# Nanobody mutations against the DUF721 domain-containing protein from Candidatus Cloacimonadota

Target, a DUF721 domain-containing protein: MTIFRYPAKPMALTQISYYGKRLALRLGGERYRGYICLYQNWKDVVGDLLAQKSYPLRFQDGILYVAVQNNSWQQELLLHKEEIIFKCVRACQQEIRDLLFYIRS

Starting nanobody, numbered sequentially: DVQLVESGGGLVQAGGSLRLSCAASGFTFSTAVMYWGRQAPGKGREWVSGITSPVNYTAYASSVKGRFTISRDNAKNTLYLQMNNLKPEDTALYYCVKETQVDGVTVGSGLIAEYWGQGTQVTVSS

A model of the two together, with the target as the first chain:
């Protein structure tokens, strides 16, 4: 597993993405809060490269479903499954029982 | 200033045990998210085990699960890694790591600060 070093700070924030996510939280209740937090933190969890090849699809009943581009990237994510769950709990303070992956291009 | 000092490494035969300690200072230890990392000769750094806060969740890399136990003692500001049934592939420099968000940075930007100790060497002979 690659241990992520401190990357360079981003140059700017996107206000539209921020407000859209806040509105979804207000409309979706606790289930959407869990998913939105995991989606927002995905890049912090898996790093830039894997975040370009995957994204949280939904979070339901303690299971995080992740869309992944292909089998090679799925295997990379599977190798680090426990660390990914750990970092998700770190970021979002909620129990995650499992990660399941779906190939989607 | 954040300081992390690892100790407890050494030379041990396969099947043996070691307990690593990480003395921490310069931050509120009881609420910190921390983990152990390691680096074997000629290899990249590997995440080994972590402990979160305030939700107390512990996790382990599959290669060490069932053999290693992470814990902390908030009264002593110390993180521990109990390593049992050691194998030659566990030979590495072991690091204590504190994660923190960079102030003023947007969540999800990929910017997480990590503070690393100097490491303590663990060598497992076959």
């Amino acid at each position: 597993m690659t241990i992520f070093r401190y990357p360079a700070k981003p140059m700017a924030l996107t206000q539209i993405s921020y407000y859209g996510k806040r509105l979804a939280l207000r409309l979706g209740g606790e289930r959407y809060r869990g998913y939105i937090c995991l989606y927002q933190n995905w890049k912090d969890v898996v790093g830039d490269l894997l975040a370009q090849k995957s994204y949280p699809l939904r979070f339901q009943d303690g299971i995080l479903y992740v869309a992944v581009q292909n089998n090679s990237w799925q295997q990379e994510l599977l190798l680090h499954k426990e660390e990914i769950i750990f970092k998700c709990v770190r970021a979002c303070q909620q129990e995650i029982r499992d990660l399941l992956f779906y190939i989607r291009s | 200033d954040v300081q992390l000092v690892e100790s407890g490494g050494g030379l041990v035969q396969a099947g043996g045990s070691l307990r690593l300690s990480c003395a921490a200072s310069g931050f509120t230890f009881s609420t910190a998210v921390m983990y152990w990392g390691r680096q074997a000769p000629g290899k990249g750094r590997e995440w080994v085990s972590g402990i979160t806060s305030p939700v107390n969740y512990t996790a382990y890399a599959s290669s060490v699960k069932g053999r290693f136990t992470i814990s902390r003692d908030n009264a002593k500001n110390t993180l521990y890694l109990q390593m049992n049934n050691l194998k030659p592939e566990d030979t590495a420099l072991y690091y204590c790591v504190k994660e923190t968000q960079v102030d003023g940075v947007t969540v999800g930007s990929g910017l997480i600060a990590e503070y690393w100790g100097q490491g303590t060497q663990v060598t497992v002979s076959s």

All structures and binding outcomes described here come from computation, not from laboratory measurement.

## E99D

What happens when E99, in the binder's CDR3 loop, becomes the shorter acid in the mutation E99D?

Prediction: The modelled interface deteriorates, and the starting nanobody remains the reference. There, the binder's E99 lies against the target's R90 and forms a salt bridge with it. The model does not place D99 reliably. Aspartate keeps the negative charge but is shorter, so it may hold R90 less well in this setting.

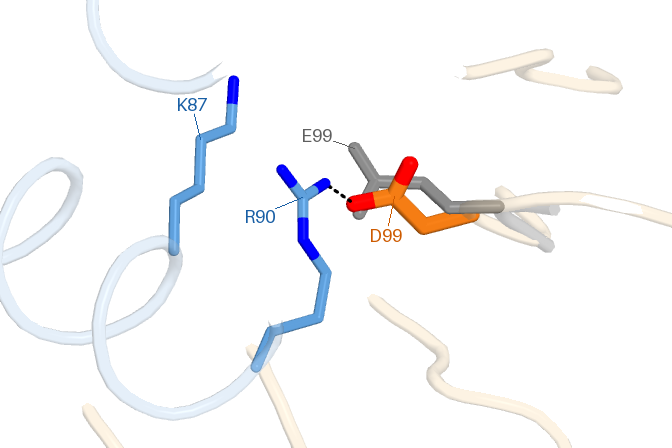
E99D beside target residues K87 and R90, with the old side chain gray, the new one orange and the target blue. Throughout, dashed lines are the polar contacts of just the one model drawn; a bond that most other predictions lack is treated as absent in the text.

## V107F, G108Y and I112V

Can CDR3 take two aromatic rings, through V107F and G108Y, alongside the slightly smaller side chain of I112V?

Prediction: Computed binding goes down, so the reference is unchanged. In it, V107 touches the target's Q40, the backbone of G108 hydrogen-bonds to D44, and I112 lies against D44. None of the three new residues has a dependable modelled position. The added bulk at 107 and 108 may be hard to accommodate, though the mutant cannot say which mutation matters most.

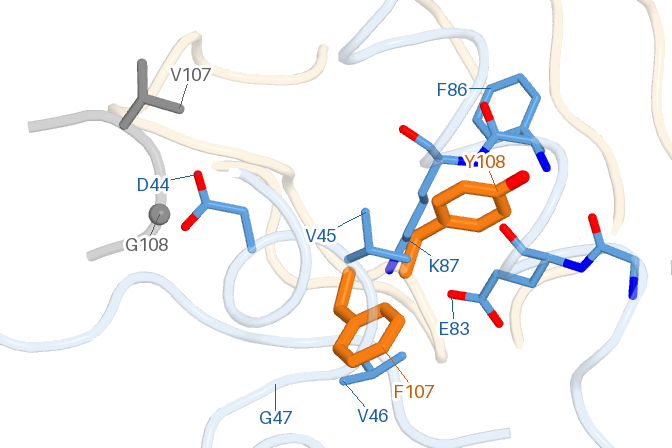
V107F and G108Y, laid onto the earlier design's pose, near target residues D44, V45, V46, G47, E82, E83, F86 and K87.

## S109G and G110S

What if serine and glycine trade places in CDR3, as S109G plus G110S?

Prediction: Computed binding stays about the same, and the reference is kept. Its S109 and G110 both hydrogen-bond to the target's D44 through their backbones; in the mutant, G109 and S110 make only slight contact there. The binder also loses G108's bond to D44, I112's contact with D44 and W47's contact with E82. In exchange, V55 reaches E95, A59 meets E82, and the backbone of Y60 bonds to E82. These gains may roughly offset the losses.

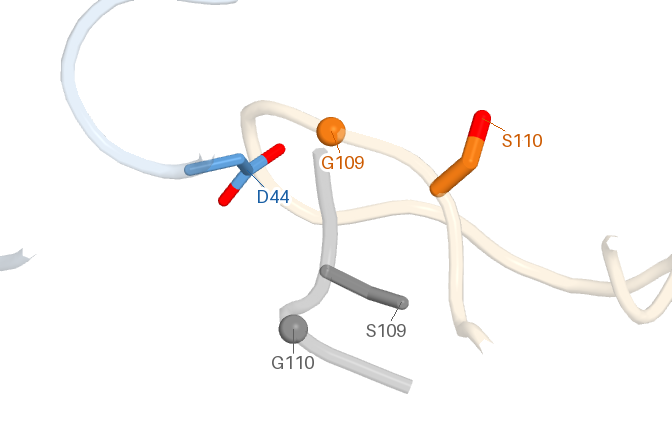
S109G and G110S near target residue D44, with the old binder laid onto the new pose.

## G108F

How does the CDR3 loop respond when G108, which has no side chain, gains a large aromatic one through G108F?

Prediction: This mutant is predicted to bind worse than the reference, which stays in place. The backbone of G108 hydrogen-bonds to the target's D44, whereas F108 cannot be positioned with confidence. With only one mutation made, the predicted loss belongs to G108F; the ring's size is a likely reason.

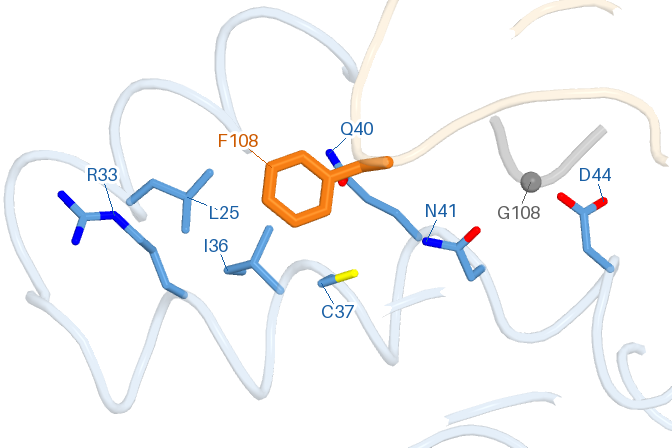
G108F, laid onto the earlier design's pose, near target residues L25, R33, I36, C37, Q40, N41 and D44.

## S53T and V55I

Do two small enlargements in the CDR2 loop, S53T and V55I, alter the fit?

Prediction: The modelled interface improves, and this mutant becomes the new reference. T53 keeps the backbone hydrogen bond that S53 makes to the target's Q93. I55 likewise keeps V55's backbone bond and side-chain contact with Q93, although its contact with V89 is no longer seen. The contacts therefore do not explain the gain. Slightly larger side chains may fill space better, but the two mutations are not separated.

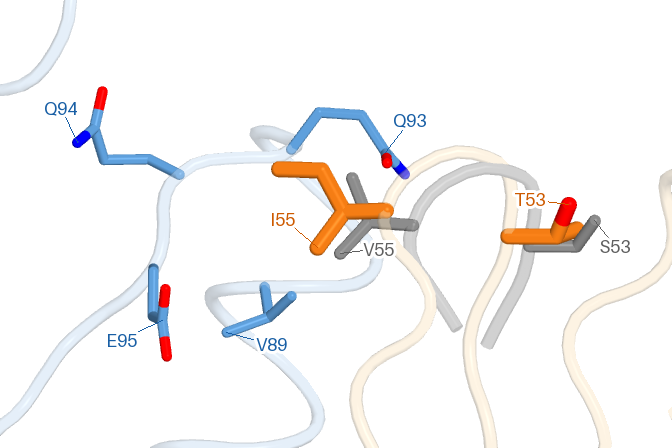
S53T and V55I near target residues V89, Q93, Q94 and E95.

## Q101Y and V107G

What follows from adding a ring at one CDR3 position, Q101Y, while removing a side chain at another, V107G?

Prediction: Computed binding goes down, leaving the reference as it was. Q101 has no lasting contact with the target, while V107 lightly touches Q40, N41 and D44. Neither Y101 nor G107 is placed reliably. Losing valine's side chain may weaken the loop's fit, but the pair does not show which mutation is responsible.

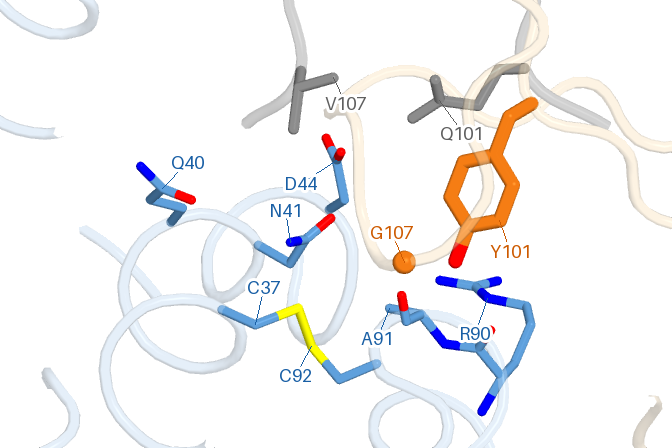
Q101Y and V107G, laid onto the earlier design's pose, near target residues C37, Q40, N41, D44, R90, A91 and C92.

## S109N

Is a larger polar residue acceptable in CDR3 when S109N is the only mutation?

Prediction: The mutant is predicted to bind worse, and the reference holds. S109's backbone hydrogen bonds to the target's K43 and D44 give way to light contacts between N109 and K21, Q40, N41 and D44. The binding pose shifts, costing G108's bond and I112's contact with D44, while A113 gains contact with Y6. Asparagine's greater size may disturb this stretch of loop.

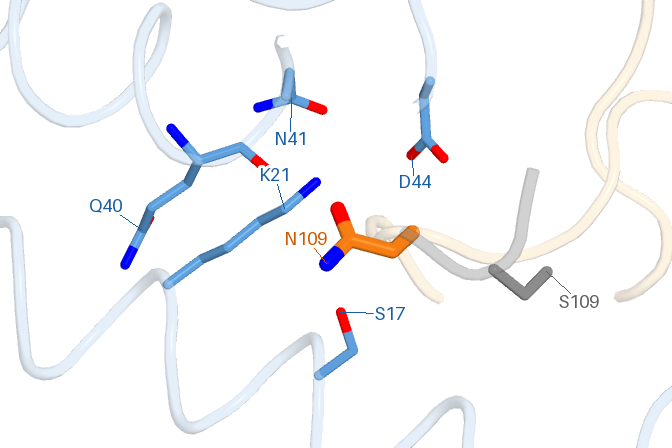
S109N near target residues S17, K21, Q40, N41 and D44, with the old binder laid onto the new pose.

## I112T

What does CDR3 lose or gain when greasy I112 becomes smaller and more polar through I112T?

Prediction: The modelled interface deteriorates, so the reference does not change. I112 rests against the target's D44, but T112 finds no lasting contact. The pose also moves, and the backbone bonds from G108 and S109 to D44 disappear. Threonine's smaller, more polar side chain may be a poorer anchor for this part of the loop.

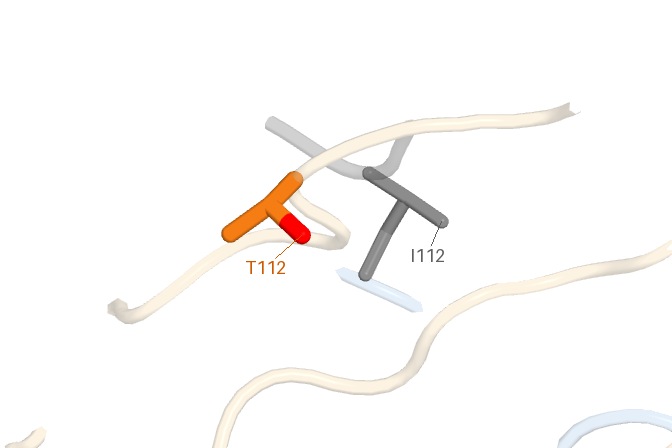
I112T with the old binder laid onto the new pose; no target residue is close enough to be drawn.

## V107G and G108F

Could removing a side chain with V107G make room for the ring added next door by G108F?

Prediction: Computed binding falls, and the reference is retained. Its V107 brushes the target's Q40, N41 and D44, and the backbone of G108 bonds to D44. The model gives no trustworthy position for G107 or F108. Freeing space at 107 does not appear to offset the large ring at 108, although the separate contributions remain unknown here.

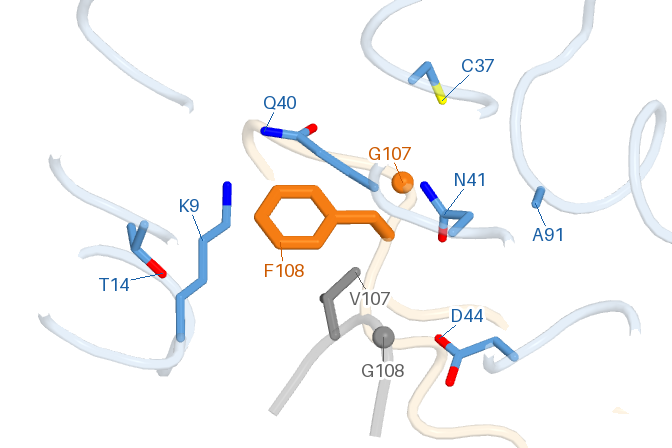
V107G and G108F, laid onto the earlier design's pose, near target residues K9, T14, C37, Q40, N41, D44 and A91.

## Y57F, E99D and Q101Y

What is the combined effect of Y57F in CDR2 with E99D and Q101Y in CDR3?

Prediction: This mutant is predicted to bind better and becomes the new reference. F57 contacts the target's I85, V89 and E95, where Y57 contacts I85, F86 and V89. D99 preserves E99's salt bridge and contact with R90, while Y101 newly meets R90 and A91. V105 also gains contact with Y18, although G108 and S109 lose their backbone bonds to D44. Y101's large aromatic surface may help compensate, but the gain belongs to the trio.

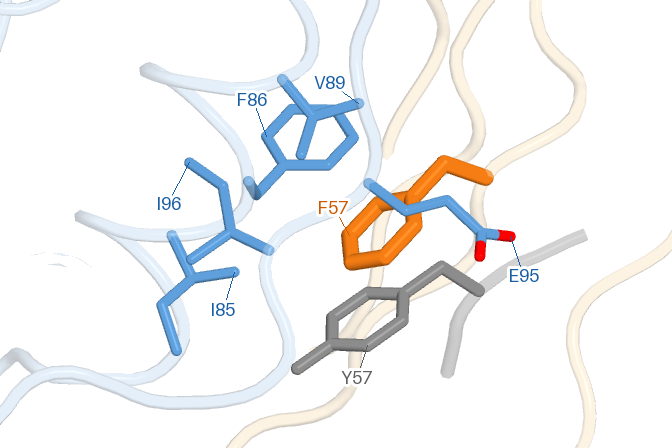
Y57F near target residues I85, F86, V89, E95 and I96.

## L111Y

Does it matter whether CDR3 carries an aliphatic or an aromatic side chain at position 111, as tested by L111Y?

Prediction: The modelled interface neither improves nor deteriorates noticeably, and the reference keeps L111. Neither L111 nor Y111 makes a lasting contact with the target, even though the pose shifts. That absence of contact fits the small effect.

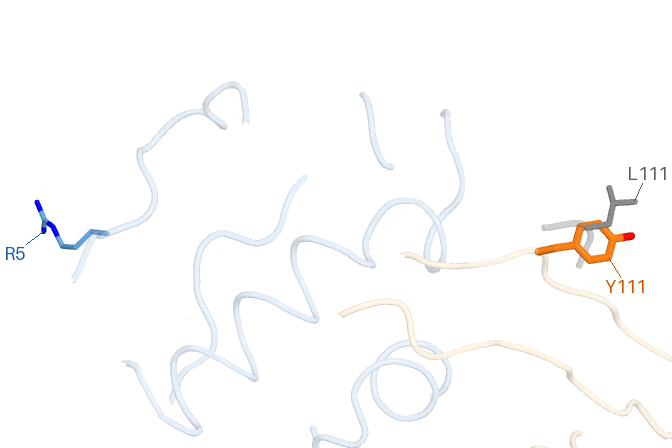
L111Y near target residue R5.

## I55Y

Can CDR2 accept a much larger aromatic side chain in place of isoleucine through I55Y?

Prediction: Computed binding goes down sharply, and the reference retains I55. Y55 still touches the target's Q93 but loses I55's backbone hydrogen bond to it. In the shifted pose, P54 also loses contact with Q93, and V105 with Y18. Tyrosine's bulk may be too great for this position.

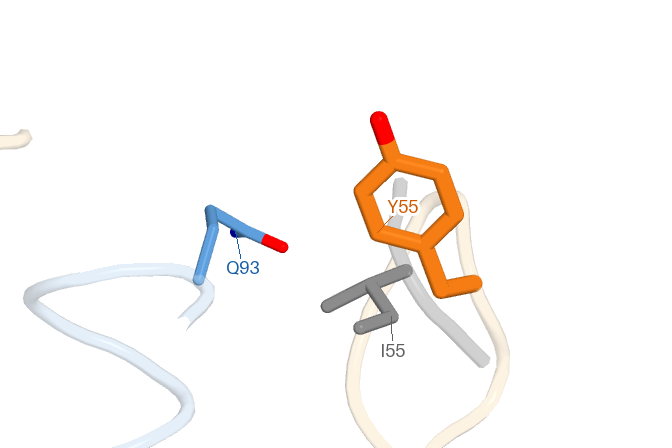
I55Y near target residue Q93, with the old binder laid onto the new pose.

## V102E

What changes when a hydrophobic CDR3 residue becomes negatively charged through V102E?

Prediction: The mutant is predicted to bind better, and it becomes the new reference. Neither V102 nor E102 has a lasting contact with the target. The pose shifts, but the contacts do not explain why the charged residue is favored.

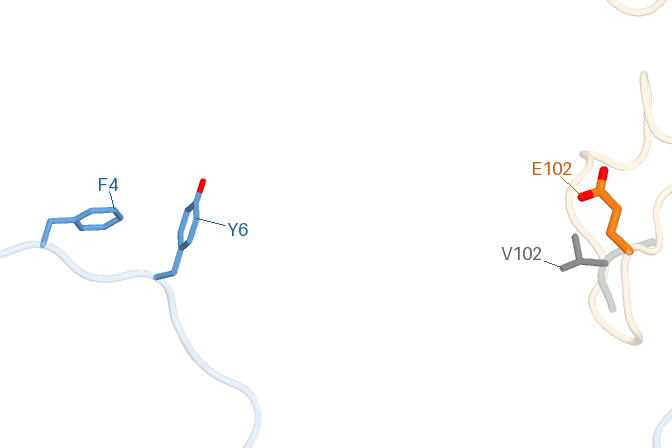
V102E near target residues F4 and Y6.

## T52Y, F57I and A59Y

How does CDR2 fare with larger aromatic residues from T52Y and A59Y, and an aliphatic one from F57I?

Prediction: The modelled interface deteriorates greatly, so the reference stays. There, T52 contacts the target's F86, V89 and R90; F57 contacts I85, V89 and E95; and A59 contacts F86. None of the replacements is placed reliably. The two added tyrosines may crowd the surface, but their effects cannot be separated from the loss of F57's ring.

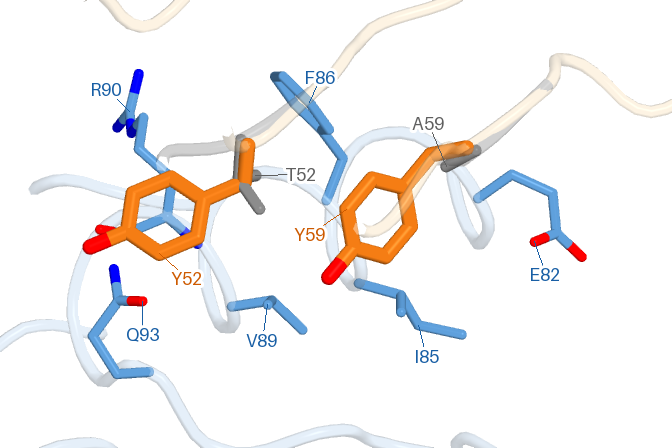
T52Y and A59Y, laid onto the earlier design's pose, near target residues E82, I85, F86, V89, R90 and Q93.

## V107G

What does V107G do alone, with the rest of CDR3 left intact?

Prediction: Computed binding drops by a large margin, and V107 remains in the reference. V107 has no lasting contact there, while G107 grazes the target's K21 and Q40. Y35 gains contact with F86, but F57 loses E95. These modest changes do not account for the size of the drop; valine's side chain may matter within the loop itself.

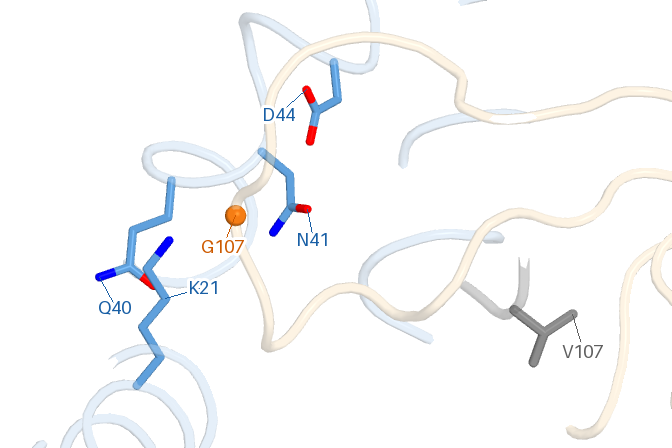
V107G near target residues K21, Q40, N41 and D44, with the old binder laid onto the new pose.

## D103N and T106P

What happens when CDR3 loses a negative charge through D103N and gains a proline through T106P?

Prediction: The mutant is predicted to bind better and becomes the new reference. Neither position has a lasting target contact before or after mutation, so the interface gives no direct explanation. Proline's rigidity may steady the loop, but the two mutations are not tested apart.

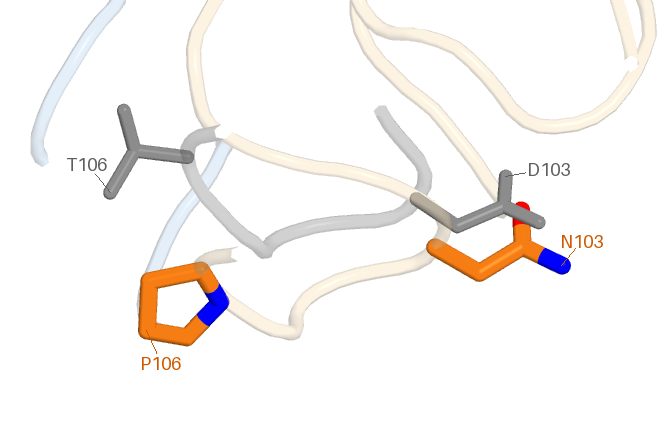
D103N and T106P; no target residue is close enough to be drawn.

## T52W and E114W

Is there room for two large tryptophans, T52W in CDR2 and E114W in CDR3?

Prediction: This mutant is predicted to bind far worse, and the reference is kept. T52 contacts the target's F86, V89 and R90, whereas E114 has no lasting contact. Neither tryptophan is positioned reliably. Crowding at position 52 is a plausible cause, but E114W may contribute.

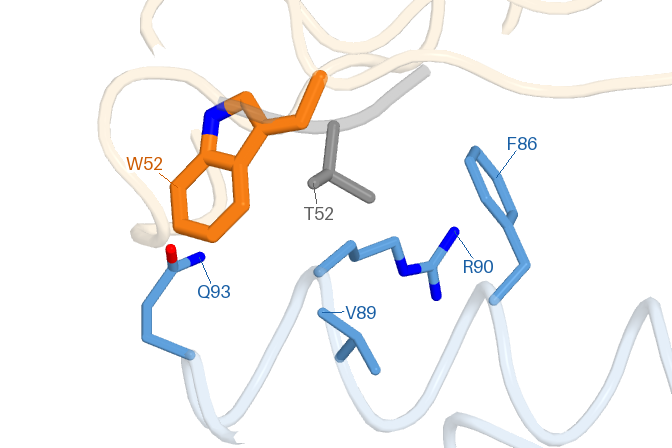
T52W, laid onto the earlier design's pose, near target residues F86, V89, R90 and Q93.

## The final design

The D103N and T106P mutant is the best overall, with computed binding far above that of the starting nanobody. It also carries S53T, V55I, Y57F, E99D, Q101Y and V102E.

Final nanobody: DVQLVESGGGLVQAGGSLRLSCAASGFTFSTAVMYWGRQAPGKGREWVSGITTPINFTAYASSVKGRFTISRDNAKNTLYLQMNNLKPEDTALYYCVKDTYENGVPVGSGLIAEYWGQGTQVTVSS

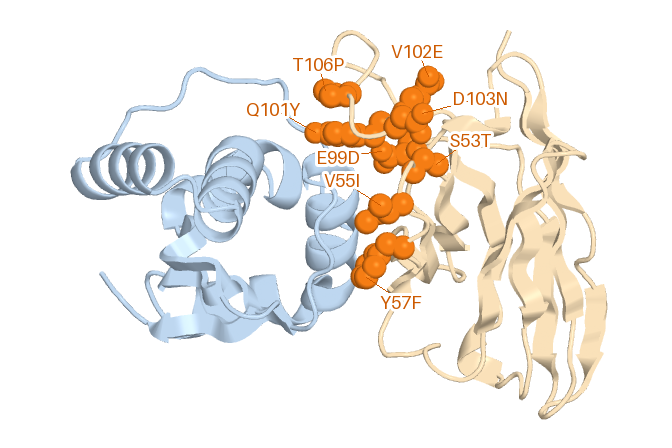
The whole final complex, with the target pale blue, the binder pale orange, and side chains that differ from the start shown as orange spheres.

## What this target wants from a binder

The predictions favor a CDR2 surface that fits closely against the target's F86, V89 and Q93. Position 52 suits a small threonine: both mutants with a large aromatic there do far worse, though each carries other mutations. At 55, isoleucine is preferred to tyrosine, while T53 and I55 both supply backbone hydrogen bonds to Q93. An aromatic residue at 57 and a small one at 59 fit the best model, but their alternatives are tested only in combination.

The target's R90 calls for a negative charge at binder position 99. Glutamate and aspartate can both form the salt bridge, but E99D is unfavorable alone and favorable only within a group. Y101 adds contact with R90 and A91 in that same group. V33 and W47 against F86, and K65 paired with E82, complete the modelled interface, although none of these three is mutated here.

In the rest of CDR3, the predictions favor keeping V107, avoiding a bulky aromatic at G108, and avoiding S109N and I112T. Position 111 tolerates either leucine or tyrosine. Hydrogen bonds to D44 are not essential in every pose, since the final design lacks them. The gains with V102E and with D103N plus T106P show that residues without direct target contact can still matter to the prediction, for reasons the contacts leave open.